# Side-chain changes in a minibinder against chloramphenicol acetyltransferase

The target is bacterial chloramphenicol acetyltransferase: MLDFPAKVWRYLKRQVTSRLVKMGDHSYGFPVVDAWTPSDRCSIGKFCAIAPDVRIITGGEHRMDWVSTFPFRVRFRLPGAGRDGHPGSRGPVVLGNDVWIGQGARILSGVRVGNGAVVGAYAVVTKDVPDYAVVAGNPAQLIRYRFDPETIQALLKIAWWDWPLEKILRHVDLLCSDRIQEFIAAARGEDQKPKA

The starting binder is: GREAFDELLDEIVVILLRLMEEIMEGEKKGIKSVFTEIEKKRIRETMEEKMARLEELLAEIDSDEEDAQKVEDVAKAHETVMKLVER

The predicted pose of the binder on its target:
């Protein structure tokens, strides 16, 4: 009995994840995605690293602008349940590419996390995170950017995460280094080479 | 069409998940019968209608073996969840 309900629950969680959550190429991790309606979606770009105990909350909001926050129609199975404005959501959650989500972080509905961004461990992200920003805390606040603005713009234009995998792997010695300007120069040199 | 099929399948799995979580929460509190008879009837009728519609859409689209497997799997999950809802 106990194994059977847990087995069905795990199957359904996997189905919701596979159908409402898109995870881009080479991203890894097993975030728990809490969805209440089929529009409570989450997309995760390429090459993201999602640490353990991350939770992405795509909906389930109560109406603070109603007389009561209690979801009477849902709880009492009344006509109109699920179609009366509860549960709400601030919109889908979108993680860009090359994102690192630290252990135990919570991402709330409607949040967009930019390319190359970092979310600190146990952060509660209530607002969008700009490209290459590092945020932490509850509520999460901007700590810093990973690079200066000109470097960020160059990396966004290069968009190495969209390259064919073999091209990415040819640059692994630079990608896995602090030689950012050498990487940018190499990527720009690759763009100038004649096509074979 | 295909969009309607995918959207209905999404809806069904979300509903089944929410039902299962209510059942599991009740079991943590020692409550085996979570739903009233009125609730059971409404859940049964709603799910039967959605499952029937899903089967209709499967037949209408240019479906493949993978689509049929998805419907078969969710039908098994639906059957199991409804047994828990009813008792």
């Amino acid at each position: 009995m106990l194994d059977f309900p847990a087995k069905v629950w795990r199957y359904l969680k996997r189905q919701v994840t596979s159908r409402l959550v898109k995870m881009g190429d080479h991203s890894y991790g097993f975030p728990v995605v809490d969805a209440w309606t089929p529009s409570d979606r989450c997309s995760i770009g390429k090459f993201c690293a999602i640490a353990p105990d991350v939770r992405i909350i795509t909906g389930g909001e109560h109406r603070m602008d109603w007389v009561s926050t209690f979801p009477f129609r849902v709880r009492f199975r009344l006509p109109g349940a699920g179609r009366d404005g509860h549960p709400g959501s601030r919109g889908p959650v979108v993680l860009g590419n090359d994102v690192w989500i630290g252990q135990g972080a919570r991402i709330l509905s409607g949040v967009r996390v930019g390319n190359g961004a970092v979310v600190g461990a146990y952060a509660v992200v209530t607002k969008d995170v700009p490209d290459y920003a590092v945020v932490a805390g509850n509520p999460a606040q901007l700590i810093r950017y990973r690079f200066d603005p000109e470097t960020i713009q160059a990396l966004l234009k290069i968009a190495w995460w969209d390259w064919p995998l073999e091209k990415i792997l040819r640059h692994v010695d630079l990608l896995c280094s602090d030689r950012i300007q050498e990487f940018i120069a190499a990527a720009r040199g690759e763009d100038q080479k004649p096509k074979a | 069409g295909r969009e309607a099929f995918d959207e209905l399948l999404d809806e069904i799995v979300v509903i089944l998940l929410r039902l299962m979580e209510e059942i599991m929460e009740g079991e943590k509190k020692g409550i085996k019968s979570v739903f009233t008879e009125i609730e059971k009837k409404r859940i049964r009728e709603t799910m039967e209608e959605k499952m029937a519609r899903l089967e209709e859409l499967l037949a209408e689209i240019d479906s493949d073996e993978e689509d049929a497997q998805k419907v078969e799997d969710v039908a098994k999950a639906h059957e199991t969840v409804m047994k828990l809802v009813e008792r």

All structures and effects on binding described here come from computation, not from measurement.

1. The first mutant combines E7Y and V14I in the binder's helix 1. Glu7 has no lasting contact with the target, while Val14 rests on target Trp36 and Thr37. Together the changes are predicted to boost binding, making this the best design so far. Tyr7 and Ile14 both reach target Pro38, and binder Arg18 gains a hydrogen bond to the backbone of target Ala35. Fuller coverage of this loop probably helps, though this mutant cannot separate the two contributions.

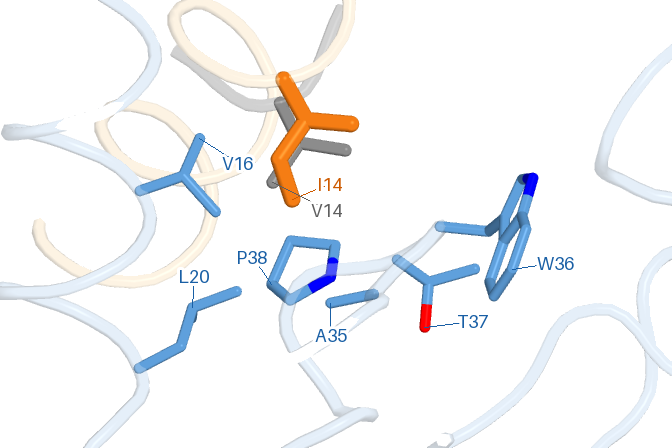
V14I, with the old side chain gray, the new one orange, and target residues including Trp36, Thr37 and Pro38 blue. The close-ups each come from a single predicted structure, whose polar contacts are dashed; the discussion ignores those that don't recur across predictions.

2. V81I enlarges a helix 3 valine that only grazes target Val8 and Leu12. Predicted affinity is about the same, so Val81 stays. Ile81 meets target Val8, but binder Met20 trades target Pro5, Val8 and Leu12 for Trp9, so gains and losses may cancel.

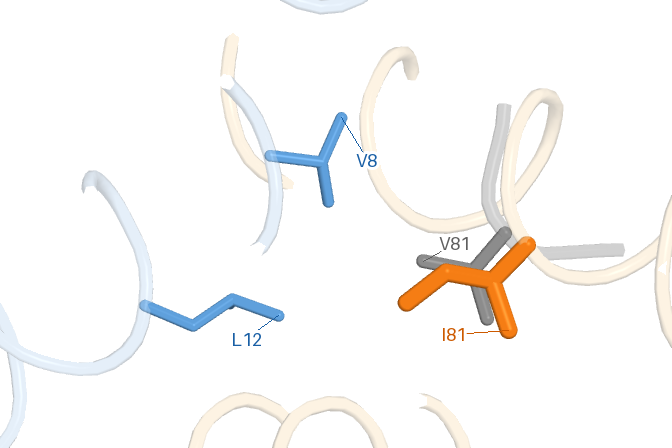
V81I beside target Val8 and Leu12.

3. V81F puts an aromatic ring in place of the same valine, at the edge of target Val8 and Leu12. The mutant scores far below the best design so far. Phe81 reaches target Phe4 and Trp9, but the binder shifts, and its Asp10 loses target Leu20 and a salt bridge to Arg41. The ring seems too bulky for the original arrangement.

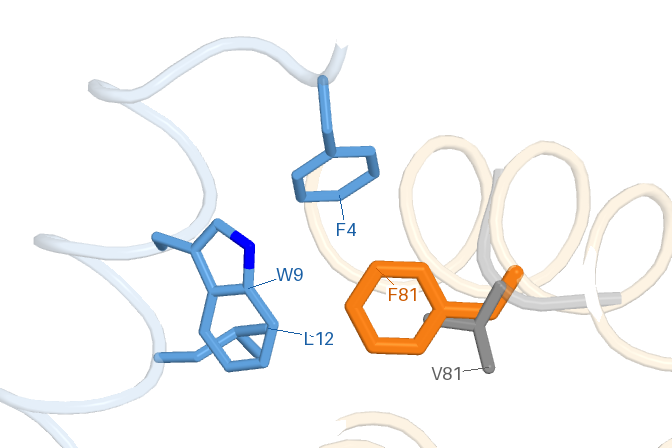
V81F near target Phe4, Trp9 and Leu12, with the old binder overlaid on the new pose.

4. M20W in helix 1 is paired with K76L in helix 3. Met20 lies against target Pro5, Val8 and Leu12, whereas Lys76 has no regular partner on the target. The pair is computed to be strongly unfavorable. Trp20 settles on target Trp9, Leu76 remains unengaged, and the binder moves, separating its Asp10 from target Leu20 and Arg41. A rigid ring may fit less well than flexible methionine, although K76L could share the blame.

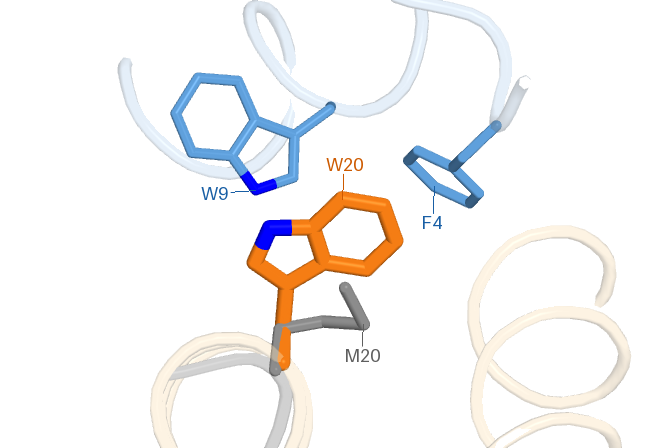
M20W near target Phe4 and Trp9, with the old binder overlaid on the new pose.

5. I14N and L17Y both alter helix 1. Ile14 covers target Trp36, Thr37 and Pro38, and Leu17 sits against target Leu12, Lys13 and Val16. Predicted affinity is much lower. The binder cannot be placed reliably, so its new contacts are unknown. A polar amide on a largely nonpolar patch, a ring crowding the target helix, or both could be responsible.

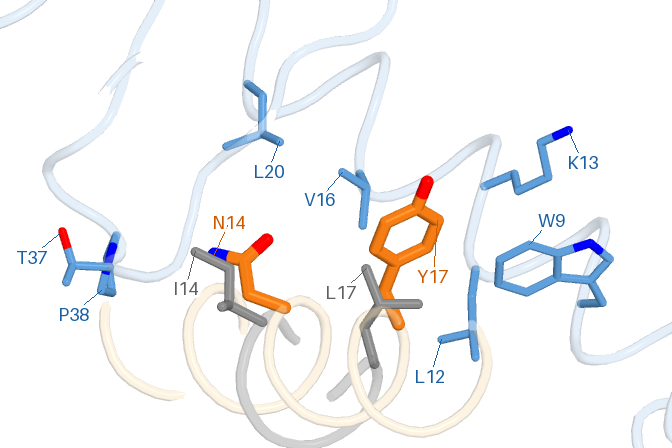
I14N and L17Y among target residues including Leu12, Lys13, Val16, Thr37 and Pro38.

6. V81M lengthens the helix 3 side chain that brushes target Val8 and Leu12. The change is predicted to diminish binding. Met81 makes only glancing contact with target Leu12, and binder Met20 loses its hold on that residue. Taken with the isoleucine and phenylalanine mutants, this suggests that position 81 suits a compact, branched side chain.

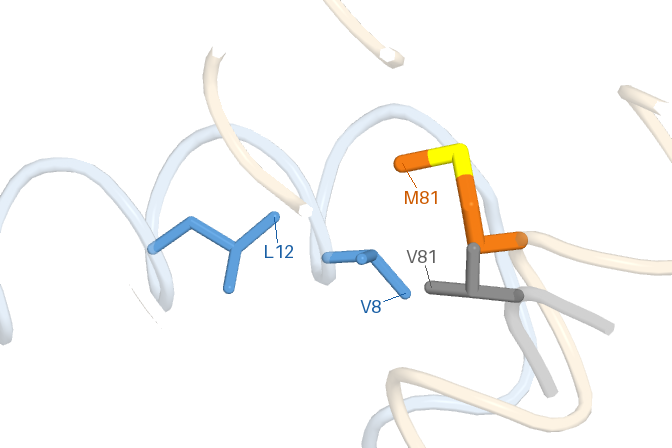
V81M beside target Val8 and Leu12.

7. M20Y and E22Q come together in helix 1, where Met20 touches target Pro5, Val8 and Leu12, and Glu22 forms a salt bridge with target Arg77. This mutant scores well below the best design so far. Tyr20 lies on target Phe4 and Trp9, neutral Gln22 gives up the bridge, and binder Asp10 again loses target Leu20 and Arg41. The resemblance to the M20W mutant hints that rings fit poorly here, but the lost charge may also matter.

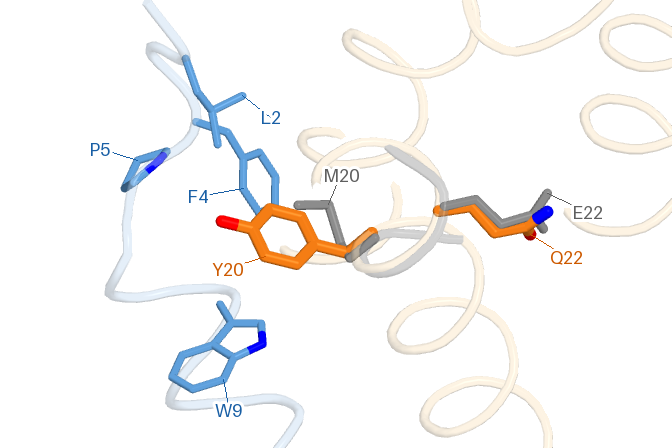
M20Y and E22Q with target Leu2, Phe4, Pro5 and Trp9, the old binder overlaid on the new pose.

8. K70E reverses a charge in helix 3, where Lys70 sits close to the similarly positive target Arg19. The change is computed to be favorable and joins E7Y and V14I in the best design so far. Glu70 forms a salt bridge with that arginine, and binder Asp73 gains contact with target Tyr11. Turning repulsion into attraction is the likely benefit.

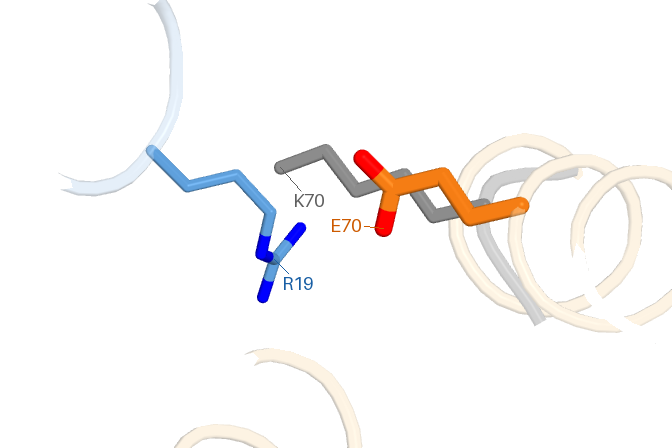
K70E beside target Arg19.

9. I43D replaces a helix 2 isoleucine that leans on target Arg77. It is predicted to diminish binding sharply, and no dependable bound structure emerges. An acid might seem a natural partner for arginine, but isoleucine may be covering the arginine's nonpolar stem. Aspartate does that poorly and also tends to destabilize helices.

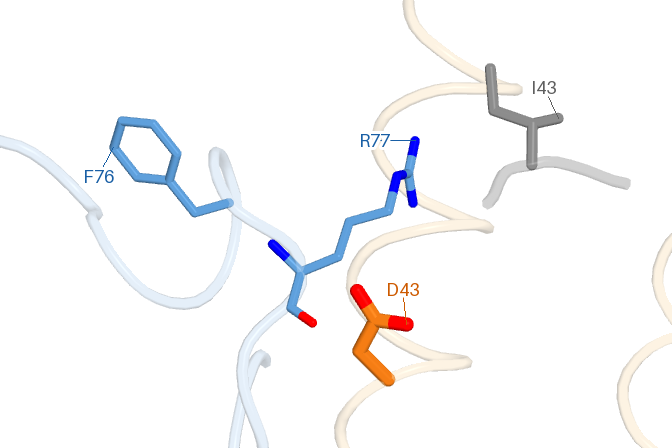
I43D overlaid on the earlier pose, near target Phe76 and Arg77.

10. E11F changes a helix 1 glutamate that touches target Pro38. Predicted affinity is far lower, and the binder's position becomes uncertain. Aromatic rings often stack well on proline, so the earlier contact does not explain this result.

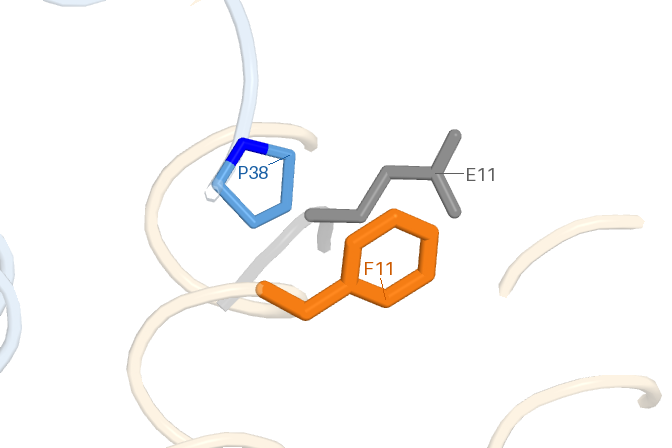
E11F overlaid on the earlier pose, near target Pro38.

11. L9D puts an acid in helix 1, where Leu9 lies along target Arg19. The change is computed to be highly unfavorable, leaving no trustworthy model of the complex. As at position 43, a nonpolar surface against arginine may be worth more than a possible salt bridge.

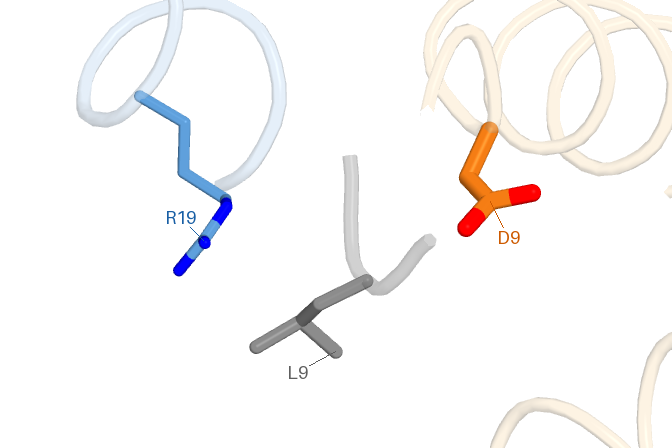
L9D overlaid on the earlier pose, near target Arg19.

12. E11R and E27A remove two acids from helix 1. Glu11 contacts target Pro38, while Glu27 makes no consistent contact. The mutant scores below the best design so far. Arg11 keeps the proline contact and adds a hydrogen bond to the backbone of target Trp36, and Ala27 stays uninvolved. These contacts do not account for the decline, though a less negative binder may suit this arginine-rich site less well.

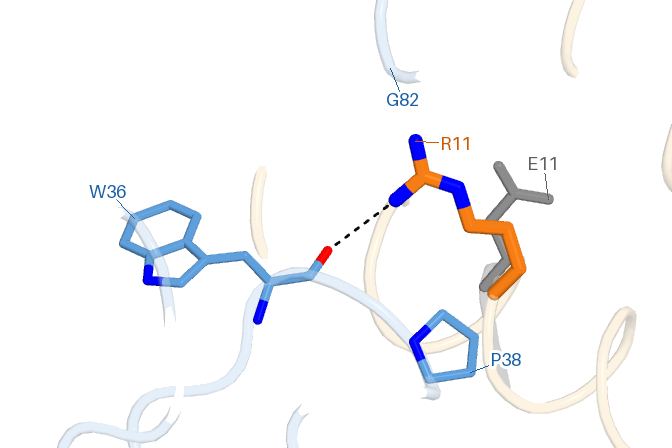
E11R with target Trp36, Pro38 and Gly82.

13. I23L swaps a helix 1 isoleucine with no persistent target contact for its isomer. Predicted affinity is essentially unchanged, and Ile23 is retained. Leu23 does not engage the target either, which probably explains the indifference.

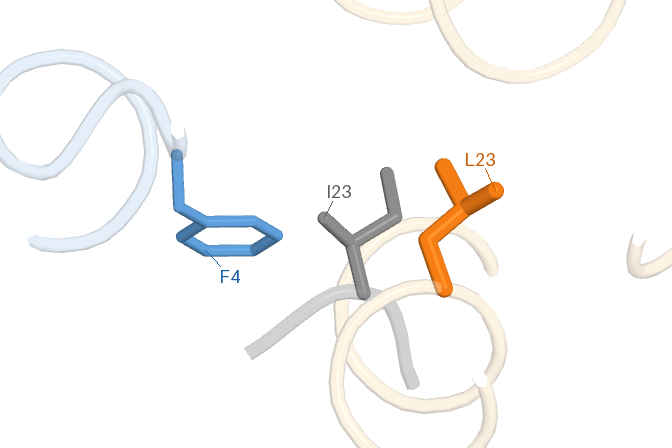
I23L with target Phe4.

14. I14W enlarges the helix 1 residue that now nestles among target Leu20, Trp36, Thr37 and Pro38. The change is predicted to diminish binding greatly. Trp14 picks up target Val16 and Ala35 but leaves Leu20. Binder Tyr7 and Asp10 also lose target Pro38, and binder Arg18 no longer rests on target Trp36. The large ring appears to make its contacts at its neighbors' expense.

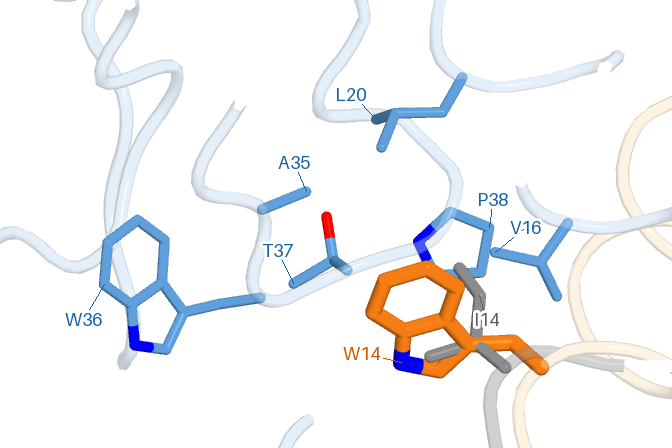
I14W among target Val16, Leu20, Ala35, Trp36, Thr37 and Pro38.

15. Y7E restores the starting glutamate in helix 1, where Tyr7 lies against target Pro38. Predicted affinity is lower, so Tyr7 stays. Glu7 also reaches the proline, but binder Met20 loses target Val8. This single change indicates that tyrosine contributes in its own right, perhaps because its ring offers proline a broader surface.

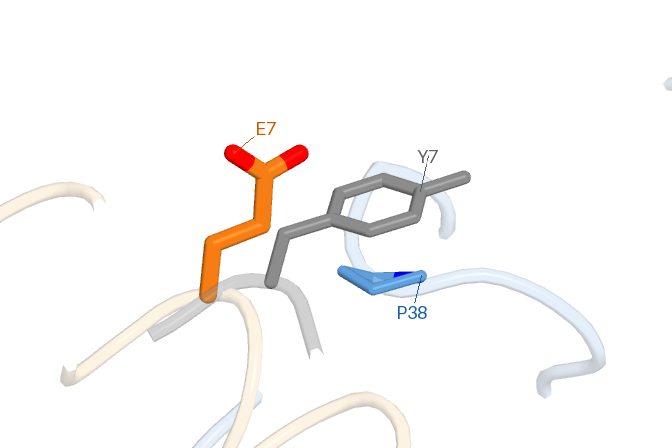
Y7E beside target Pro38.

16. V13L extends a helix 1 valine that contacts target Gln15. The mutant scores above the best design so far and takes its place. Leu13 keeps the glutamine contact, while neighboring binder Ile14 gains target Val16. The extra carbon may let the two helices fit together more snugly.

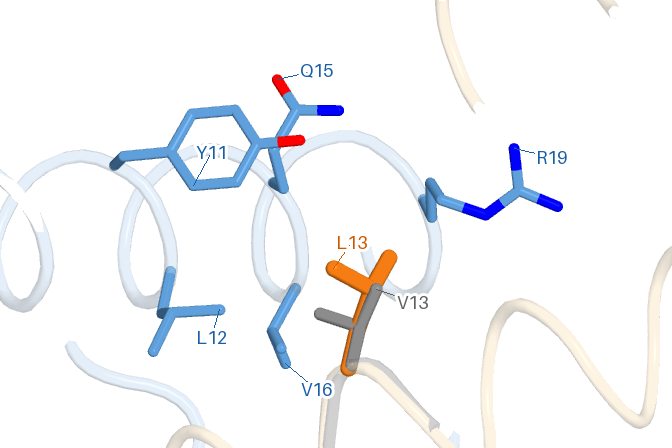
V13L among target Tyr11, Leu12, Gln15, Val16 and Arg19.

17. V74H replaces a helix 3 valine that just skims target Tyr11. The change is computed to be very unfavorable, and the binding arrangement is left unresolved. So slight a contact explains little, but a larger, polar ring might disturb the packing of the binder's own helices.

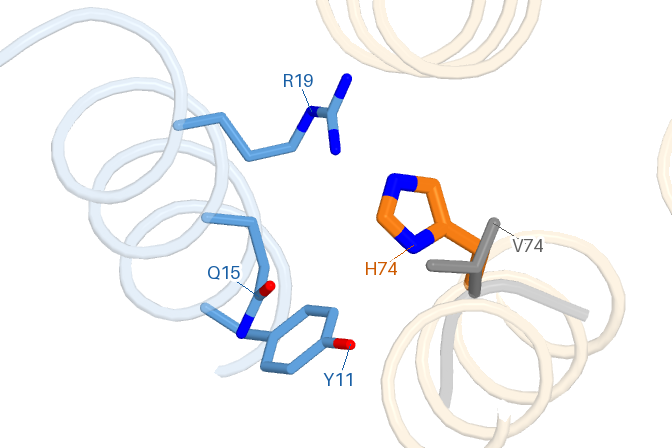
V74H with target Tyr11, Gln15 and Arg19.

The best design overall carries E7Y, V13L, V14I and K70E. Its predicted affinity is much higher than that of the starting binder, and its interface is modelled with confidence.

Its sequence is: GREAFDYLLDEILIILLRLMEEIMEGEKKGIKSVFTEIEKKRIRETMEEKMARLEELLAEIDSDEEDAQEVEDVAKAHETVMKLVER

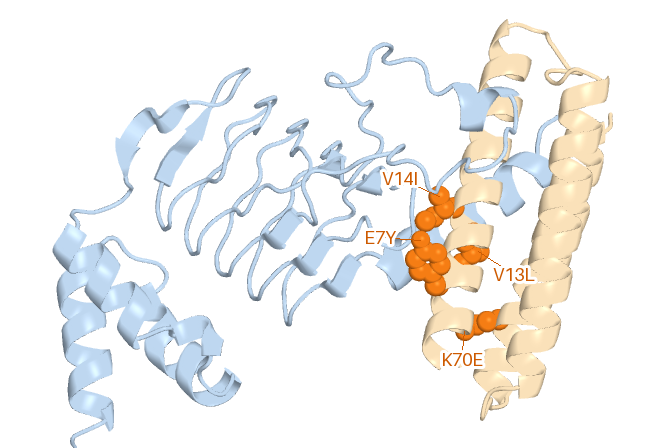
The whole final complex, with the target pale blue, the binder pale orange and the side chains that differ from the start as orange spheres.

Against this target, the predictions favor a binder whose helix 1 presents medium-sized nonpolar side chains. Binder Leu13, Leu16, Leu17, Met20 and Met24 follow the target helix from Pro5 to Val16. Binder Ile14 spans that helix and the target's Trp36 to Pro38 loop, and binder Tyr7 is preferred to glutamate against the proline.

The target's arginines call for both charge and nonpolar cover. Binder Asp6, Asp10 and Glu70 pair with target Arg19, and Asp10 also pairs with target Arg41. Binder Leu9 and Ile43, which lie against target Arg19 and Arg77 respectively, fare far better than aspartate.

The predictions disfavor lysine at binder position 70, phenylalanine at 11, tryptophan at 14, histidine at 74, and long or aromatic side chains at 81. Rings at 17 and 20 and asparagine at 14 are also suspect, though they appear only alongside other changes. Modest increases in size that preserve neighboring contacts are favored over bulk that displaces them.